The surface this binder covered, on a rubrerythrin diiron-binding domain-containing protein, was mostly helical. A tryptophan, a tyrosine, an isoleucine and a methionine formed a hydrophobic patch, with several glutamates, an aspartate and an arginine around it.

Target sequence: MGFDQYHEPPEELSQETRTFARMITSLIEEAEAISWYEQRMSVEKDKSAKAIMANAQKEEFKHFGMNLEFLLRKKTNWRIELQGILFTKGDIVKRGEAAEKKLD

Starting binder: SESLEERVERILEEYRPYFEGDPAAFARLVRFARRFLRSALPGGELTEAEQAAALRMVRATARSEAVRVLRRAQ

Computed backbone of the complex, before any changes:
Amino acid sequence: MGFDQYHEPPEELSQETRTFARMITSLIEEAEAISWYEQRMSVEKDKSAKAIMANAQKEEFKHFGMNLEFLLRKKTNWRIELQGILFTKGDIVKRGEAAEKKLD
Amino acid sequence: SESLEERVERILEEYRPYFEGDPAAFARLVRFARRFLRSALPGGELTEAEQAAALRMVRATARSEAVRVLRRAQ
Repeated sequence: MGFDQYHEPPEELSQETRTFARMITSLIEEAEAISWYEQRMSVEKDKSAKAIMANAQKEEFKHFGMNLEFLLRKKTNWRIELQGILFTKGDIVKRGEAAEKKLD
Repeated sequence: SESLEERVERILEEYRPYFEGDPAAFARLVRFARRFLRSALPGGELTEAEQAAALRMVRATARSEAVRVLRRAQ
């Protein structure tokens, strides 16, 4: 059986909530794959196998970005917080603290 | 002849016994392998050499995970 993505009876969840849960599961799986590819590539000596893994990991970067954007469109506060953190310069922890305070 | 997907599933079944003490680890391995297949085939077929390299990668990953699971059991 696979990963259990619903923690309430699915028939009691709206379609919107079920979609949100599936997108979160996809994001988790994309992140897991990215990590496994990174580690496998770091110890792999076969150039063709590494190239295939790198290509597969690149697809995961793309899918992660698309799924994350979908989720951020559904959660405005989450989106605002990330805008203060992602693609900025300086201390990551300080940027996180500042982004959190912006929501207050 | 046997598809790449069928060959990957045979590799996964070969390694299943090593995960009897950690079914969640096996589930993660299966999820990774199936996700890899979707990513490796999106625009076309792999050559035979590419398929062989892909299968070696899946087997190496399965072996590494089995070793990790067995070491934690000790």

The binder lay against this surface with its second and third helices. All structures and changes in binding described here were computed from modelled interfaces, not measured. Each design made replacements in the binder and was compared with the baseline, the best design up to that point.

The first design changed phenylalanine 32 to methionine, arginine 35 to asparagine, glutamate 50 to aspartate and glutamate 65 to methionine. Phe32 had packed against the target's Trp36 and Tyr37, and Arg35 had formed salt bridges with its Glu29, Glu30 and Glu60. Glu50 had grazed its Ile52, and Glu65 had rested on Trp36. The design ranked worse, with no reliable placement on the target. Losing both an aromatic ring and a well-paired positive charge was a plausible cause.

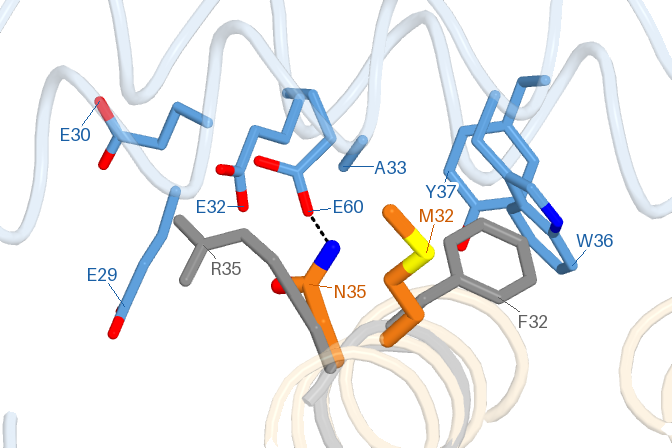
Arginine 35 to asparagine and phenylalanine 32 to methionine (old side chains gray, new ones orange), with the target's Glu29, Glu30, Trp36, Tyr37 and Glu60 in blue. Each close-up shows one of several predicted models, with close polar atoms joined by dashes; the text follows the consensus of the predictions, so the two can differ.

Next came arginine 31 to asparagine and arginine 35 to tyrosine, both on the second helix. Arg31 had touched the target's Glu29 and paired with its Glu32, beside Arg35's salt bridges. The predicted effect was negative, and the binding position became uncertain. Neither new side chain could offer these glutamates a positive charge.

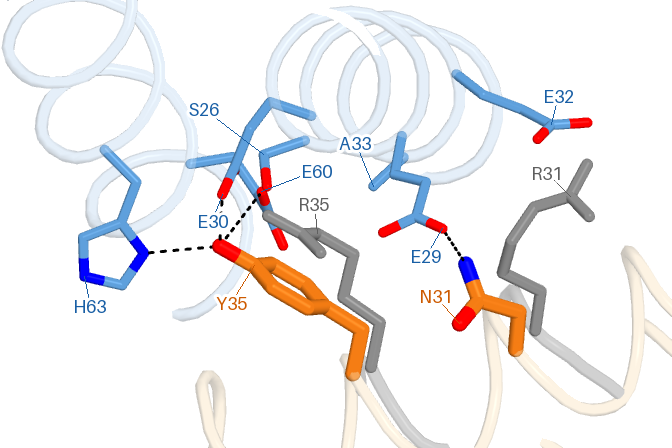
Arginine 35 to tyrosine and arginine 31 to asparagine, with the target's Glu29, Glu30, Glu32 and Glu60.

On the third helix, a design combined alanine 54 to isoleucine, alanine 60 to glutamate and serine 64 to threonine. Ala54 had just reached the target's Ile52, and the other two had brushed its Arg40. The ranking stayed about level, so the baseline stood. Ile54 packed against Ile52, but the new glutamate only skimmed Arg40, Thr64 made no lasting contact, and binder Arg35 lost its bridge to Glu30. Small gains and losses may have cancelled.

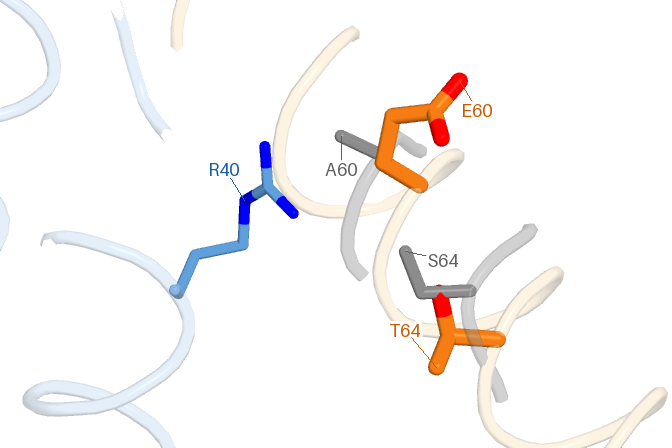
Alanine 60 to glutamate and serine 64 to threonine, with the target's Arg40.

Another design changed arginine 31 to valine, phenylalanine 36 to leucine, glutamate 50 to aspartate and alanine 53 to glutamine. Arg31 had paired with the target's Glu32, Phe36 had lain against its Tyr37 and Ile52, Glu50 had grazed Ile52, and Ala53 had touched Ala49. This ranked worse and yielded no dependable complex. The lost salt bridge and the smaller side chain on the hydrophobic patch were both suspects.

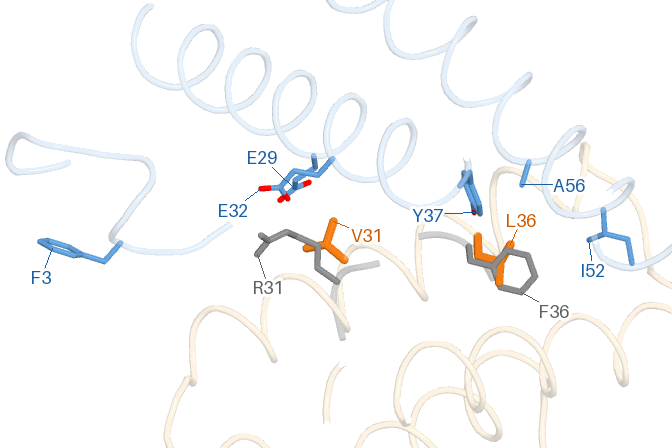
Phenylalanine 36 to leucine and arginine 31 to valine, with the target's Glu29, Glu32, Tyr37 and Ile52.

Phenylalanine 32 to arginine was then tried with serine 39 to leucine and alanine 54 to isoleucine. Phe32 had sat on the target's aromatic pair, Ser39 had touched its Ala56 and hydrogen-bonded to its Glu60, and Ala54 had bordered Ile52. The predicted effect was negative, with no clear docking. A charge probably suited the aromatic site poorly, and leucine could not supply serine's hydrogen bond.

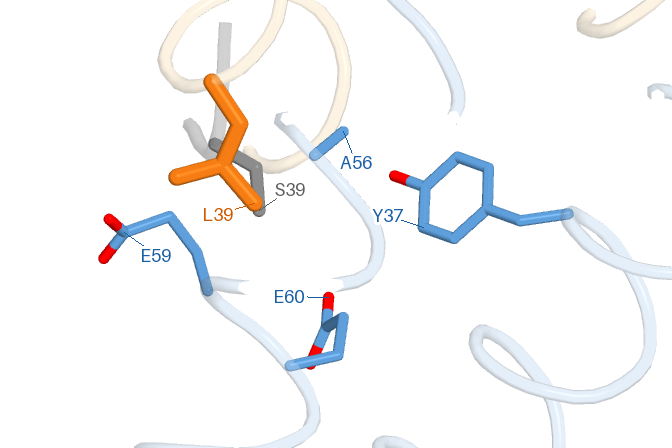
Serine 39 to leucine, with the target's Tyr37, Ala56, Glu59 and Glu60.

Leucine 29 to tyrosine came with arginine 56 to proline. Leu29 had leaned on the target's Trp36, and Arg56 had bridged to Asp46 in a target loop. The pair ranked worse, leaving the binder's position unresolved. Proline removed a charge and tends to disrupt helices, though the bulkier tyrosine may also have mattered.

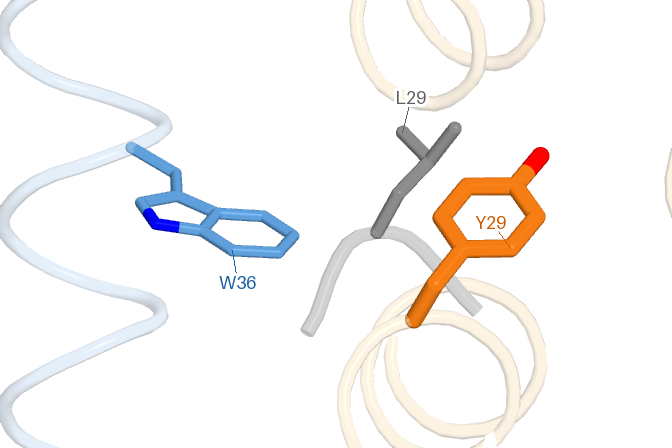
Leucine 29 to tyrosine, with the target's Trp36.

Glycine 43 to glutamine was tested alone, at a second-helix position with no lasting target contact. The ranking was essentially unchanged, and the baseline was kept. Gln43 found no steady partner either, while binder Arg28 slipped off the target's Trp36.

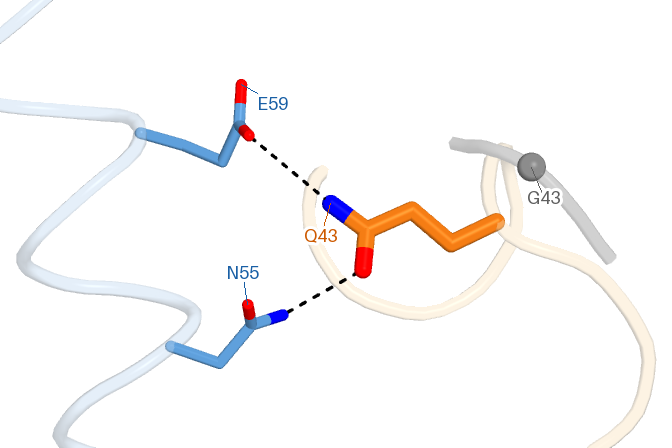
Glycine 43 to glutamine, with the target's Asn55 and Glu59.

The same replacement returned alongside alanine 54 to isoleucine, glutamate 65 to glutamine and arginine 68 to leucine. Only Ala54, near the target's Ile52, and Glu65, on its Trp36, had made contact. This design ranked better and became the baseline. Gln65 stayed on Trp36, while the other three held no steady contact. Binder Phe36 gained the target's Met53, although Arg28 left Trp36, Arg31 left Glu29 and Arg35 lost Glu30. Removing a negative charge facing an acidic target may have helped, but no replacement could be credited alone.

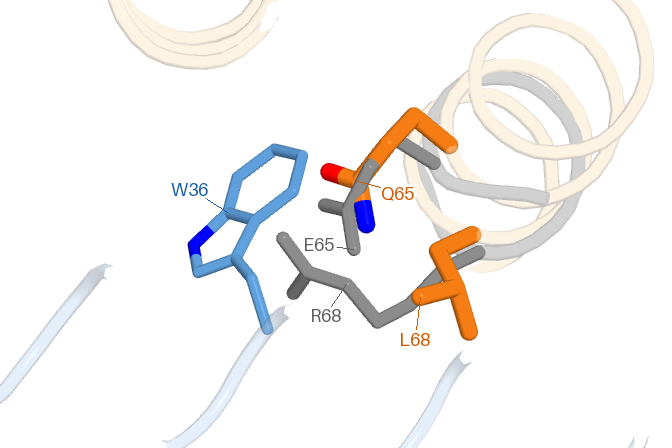
Glutamate 65 to glutamine and arginine 68 to leucine, with the target's Trp36.

The next design changed phenylalanine 36 to tyrosine and alanine 60 to leucine. Phe36 had nestled among the target's Tyr37, Ile52, Met53 and Ala56, while Ala60 had barely reached its Arg40. It ranked far worse, and no trustworthy complex emerged. A hydroxyl is costly to bury without a partner, which may explain the drop, though the leucine could have contributed.

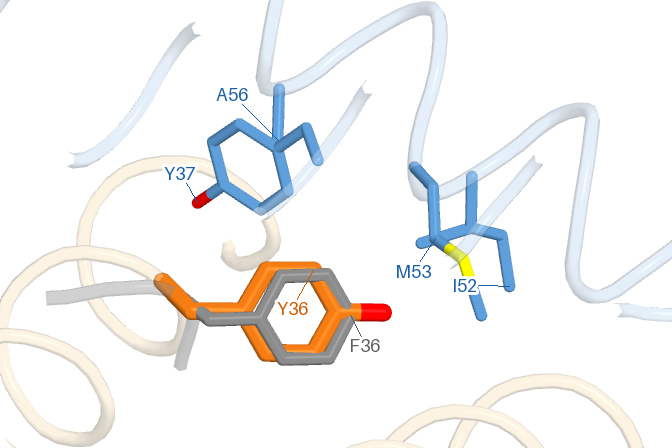
Phenylalanine 36 to tyrosine, with the target's Tyr37, Ile52, Met53 and Ala56.

Arginine 31 to asparagine, phenylalanine 32 to leucine and arginine 35 to aspartate followed. The arginines had paired with the target's Glu32, Glu29 and Glu60, and Phe32 had covered its Trp36 and Tyr37. The predicted effect was strongly negative, without a credible placement. Besides the loss of the ring and both positive charges, aspartate probably brought repulsion from the glutamates.

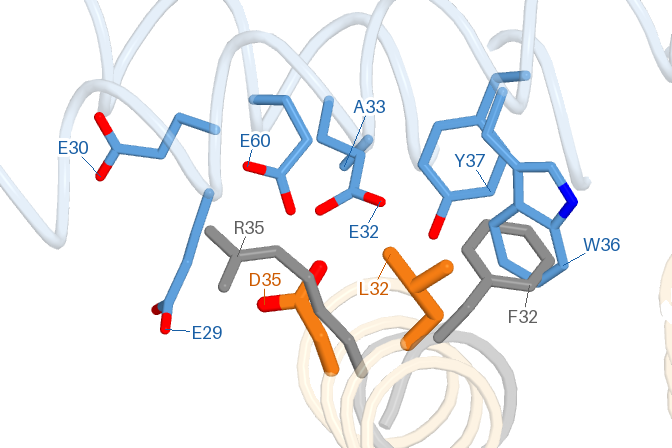
Arginine 35 to aspartate and phenylalanine 32 to leucine, with the target's Glu29, Glu32, Trp36, Tyr37 and Glu60.

Arginine 7 to glutamine, on the first helix, was combined with proline 42 to serine and alanine 60 to glutamate. Only Ala60 had touched the target, lightly, at Arg40. The design ranked better, and all three were carried forward. Gln7 stayed clear, Ser42 brushed the target's Glu59, and the glutamate still only skimmed Arg40. Binder Ser39 and Gln43 gained hydrogen bonds to the target's Glu59 and Asn55, respectively. Removing proline may have let that end of the second helix settle.

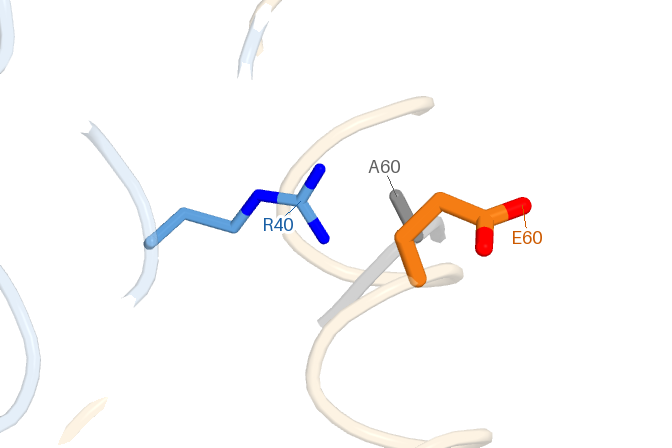
Alanine 60 to glutamate, with the target's Arg40.

Leucine 41 to arginine and arginine 63 to glutamate involved two residues without steady target contacts. The predicted effect was positive, giving a new baseline. Neither newcomer engaged the target, but binder Glu60 now formed a salt bridge with the target's Arg40, while also nearing its like-charged Glu44. Some third-helix packing on the target's Ala49 and Ile52 disappeared. Any benefit was presumably indirect, perhaps through the new bridge.

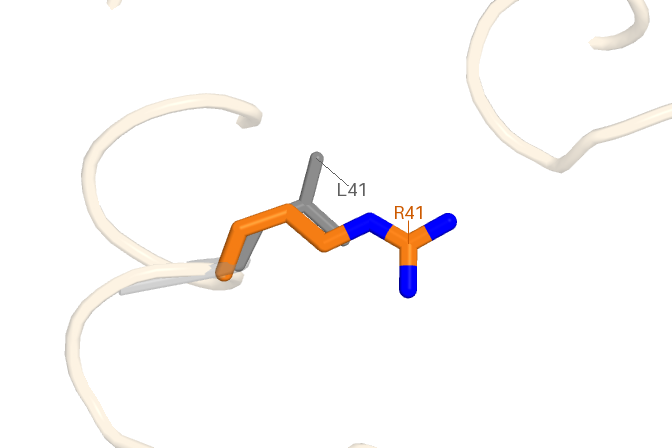
Leucine 41 to arginine, with no target residue near enough to be drawn.

Alanine 33 to leucine was a single replacement on the second helix, where the alanine had no regular target contact. It ranked better and joined the baseline. Leu33 did not engage the target either, yet binder Met57 gained packing on the target's Glu44, and binder Glu60 on its Arg40. The larger side chain may have adjusted how the binder's helices sat together.

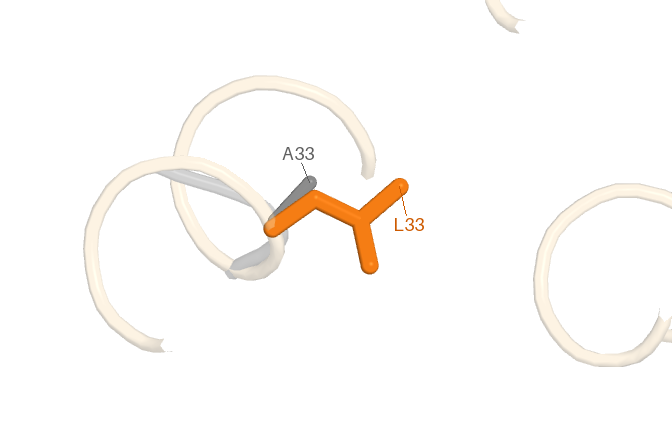
Alanine 33 to leucine, with no target residue close enough to show.

A further design changed phenylalanine 36 to tryptophan, glutamate 50 to glutamine, alanine 53 to leucine and glutamate 60 to arginine. Phe36 had packed on the target's Tyr37, Ile52 and Met53, and Glu50 on Ile52. Ala53 had grazed its Asp46 and Ala49, and binder Glu60 had paired with Arg40. It ranked far worse. The tryptophan kept the same partners, Gln50 loosened, Leu53 reached the target's Ser48 and Ile52, and Arg60 bridged to Glu44 instead of Arg40. Binder Gln43 lost its hold on Ile52, and Ser39 its packing on Ala56, suggesting that added bulk had shifted the fit.

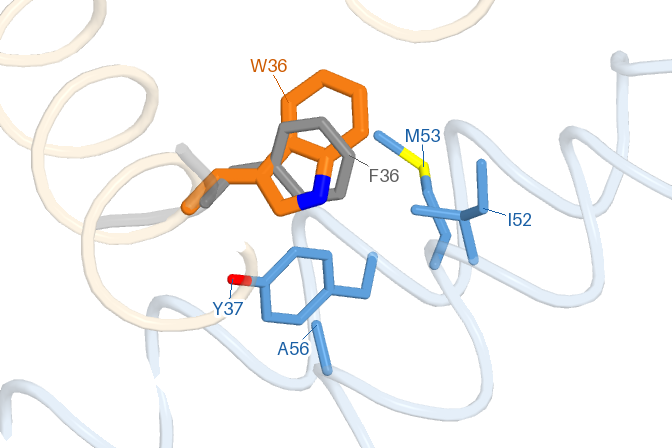
Phenylalanine 36 to tryptophan, with the target's Tyr37, Ile52, Met53 and Ala56.

Alanine 27 to tryptophan, alanine 40 to phenylalanine, glutamine 43 to leucine and threonine 61 to valine came together. The alanines had brushed the target's Met1 and Ile52, respectively. Gln43 had hydrogen-bonded to its Asn55 and the Ile52 backbone, and Thr61 had rested on Trp36. The predicted effect was negative. Trp27 found no partner, Phe40 packed on Ile52, Leu43 barely met Asn55, and Val61 moved to Arg40. Binder Arg56 traded the target's Asp46 for Glu44 and approached the like-charged Arg40. Lost hydrogen bonds, including Ser39's to Glu59, probably outweighed the new packing.

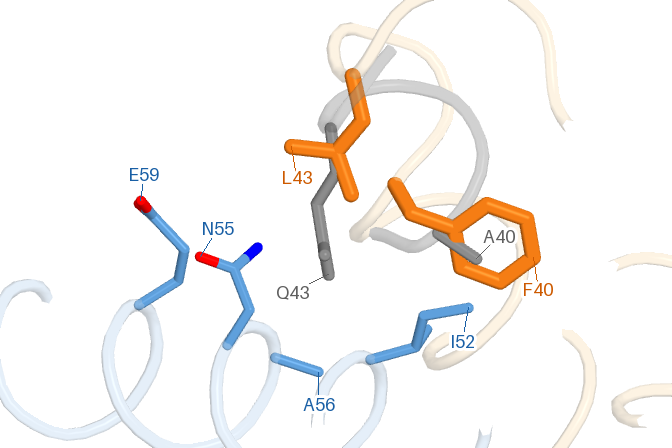
Glutamine 43 to leucine and alanine 40 to phenylalanine, with the target's Ile52, Asn55 and Glu59.

Alanine 24 to lysine was joined by alanine 53 to glycine, methionine 57 to isoleucine and glutamate 60 to aspartate. Ala24 had grazed the target's Met1, and Ala53 its Asp46 and Ala49. Met57 had spanned its Arg40, Glu44 and Met53, and binder Glu60 had bridged to Arg40. The design ranked worse. Lys24 and Gly53 made no lasting contact, while Ile57 shifted to the target's Ala49, Ile52 and Met53. Asp60 kept a backbone hydrogen bond with Arg40 but no salt bridge, and remained near Glu44. Aspartate was perhaps too short, and glycine may have weakened the helix.

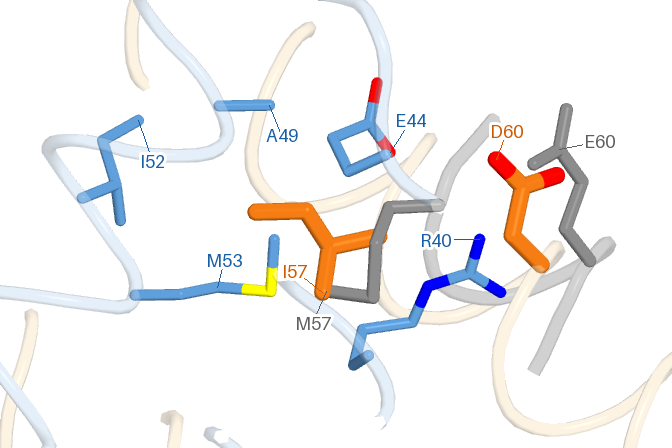
Methionine 57 to isoleucine and glutamate 60 to aspartate, with the target's Arg40, Glu44, Ala49, Ile52 and Met53.

The best design overall was the baseline completed by alanine 33 to leucine. It ranked far better than the start and had a confidently predicted interface.

Final binder: SESLEEQVERILEEYRPYFEGDPAAFARLVRFLRRFLRSARSQGELTEAEQAAILRMVRETAESQAVLVLRRAQ

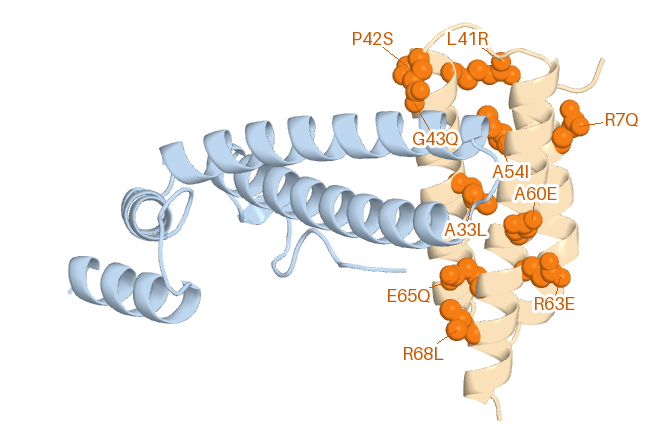
The final complex, with the target pale blue, the binder pale orange and side chains that differ from the start as orange spheres.

Against this target, the predictions favored phenylalanines at binder positions 32 and 36, covering the target's Trp36, Tyr37, Ile52 and Met53, with binder Leu29, Thr61 and Gln65 around that tryptophan. They favored arginines at 31, 35 and 56 facing the target's carboxylates, a flexible methionine at 57, and a glutamate at 60 long enough to reach its Arg40. Binder Ser39 and Gln43 supplied hydrogen bonds at the edge, and Leu33 helped without direct contact.

The predictions argued against swapping either phenylalanine, removing those arginines, making positions 39 or 43 hydrophobic, or putting proline or glycine in the third helix. Because those replacements always came in groups, each warning was an inference from the combination.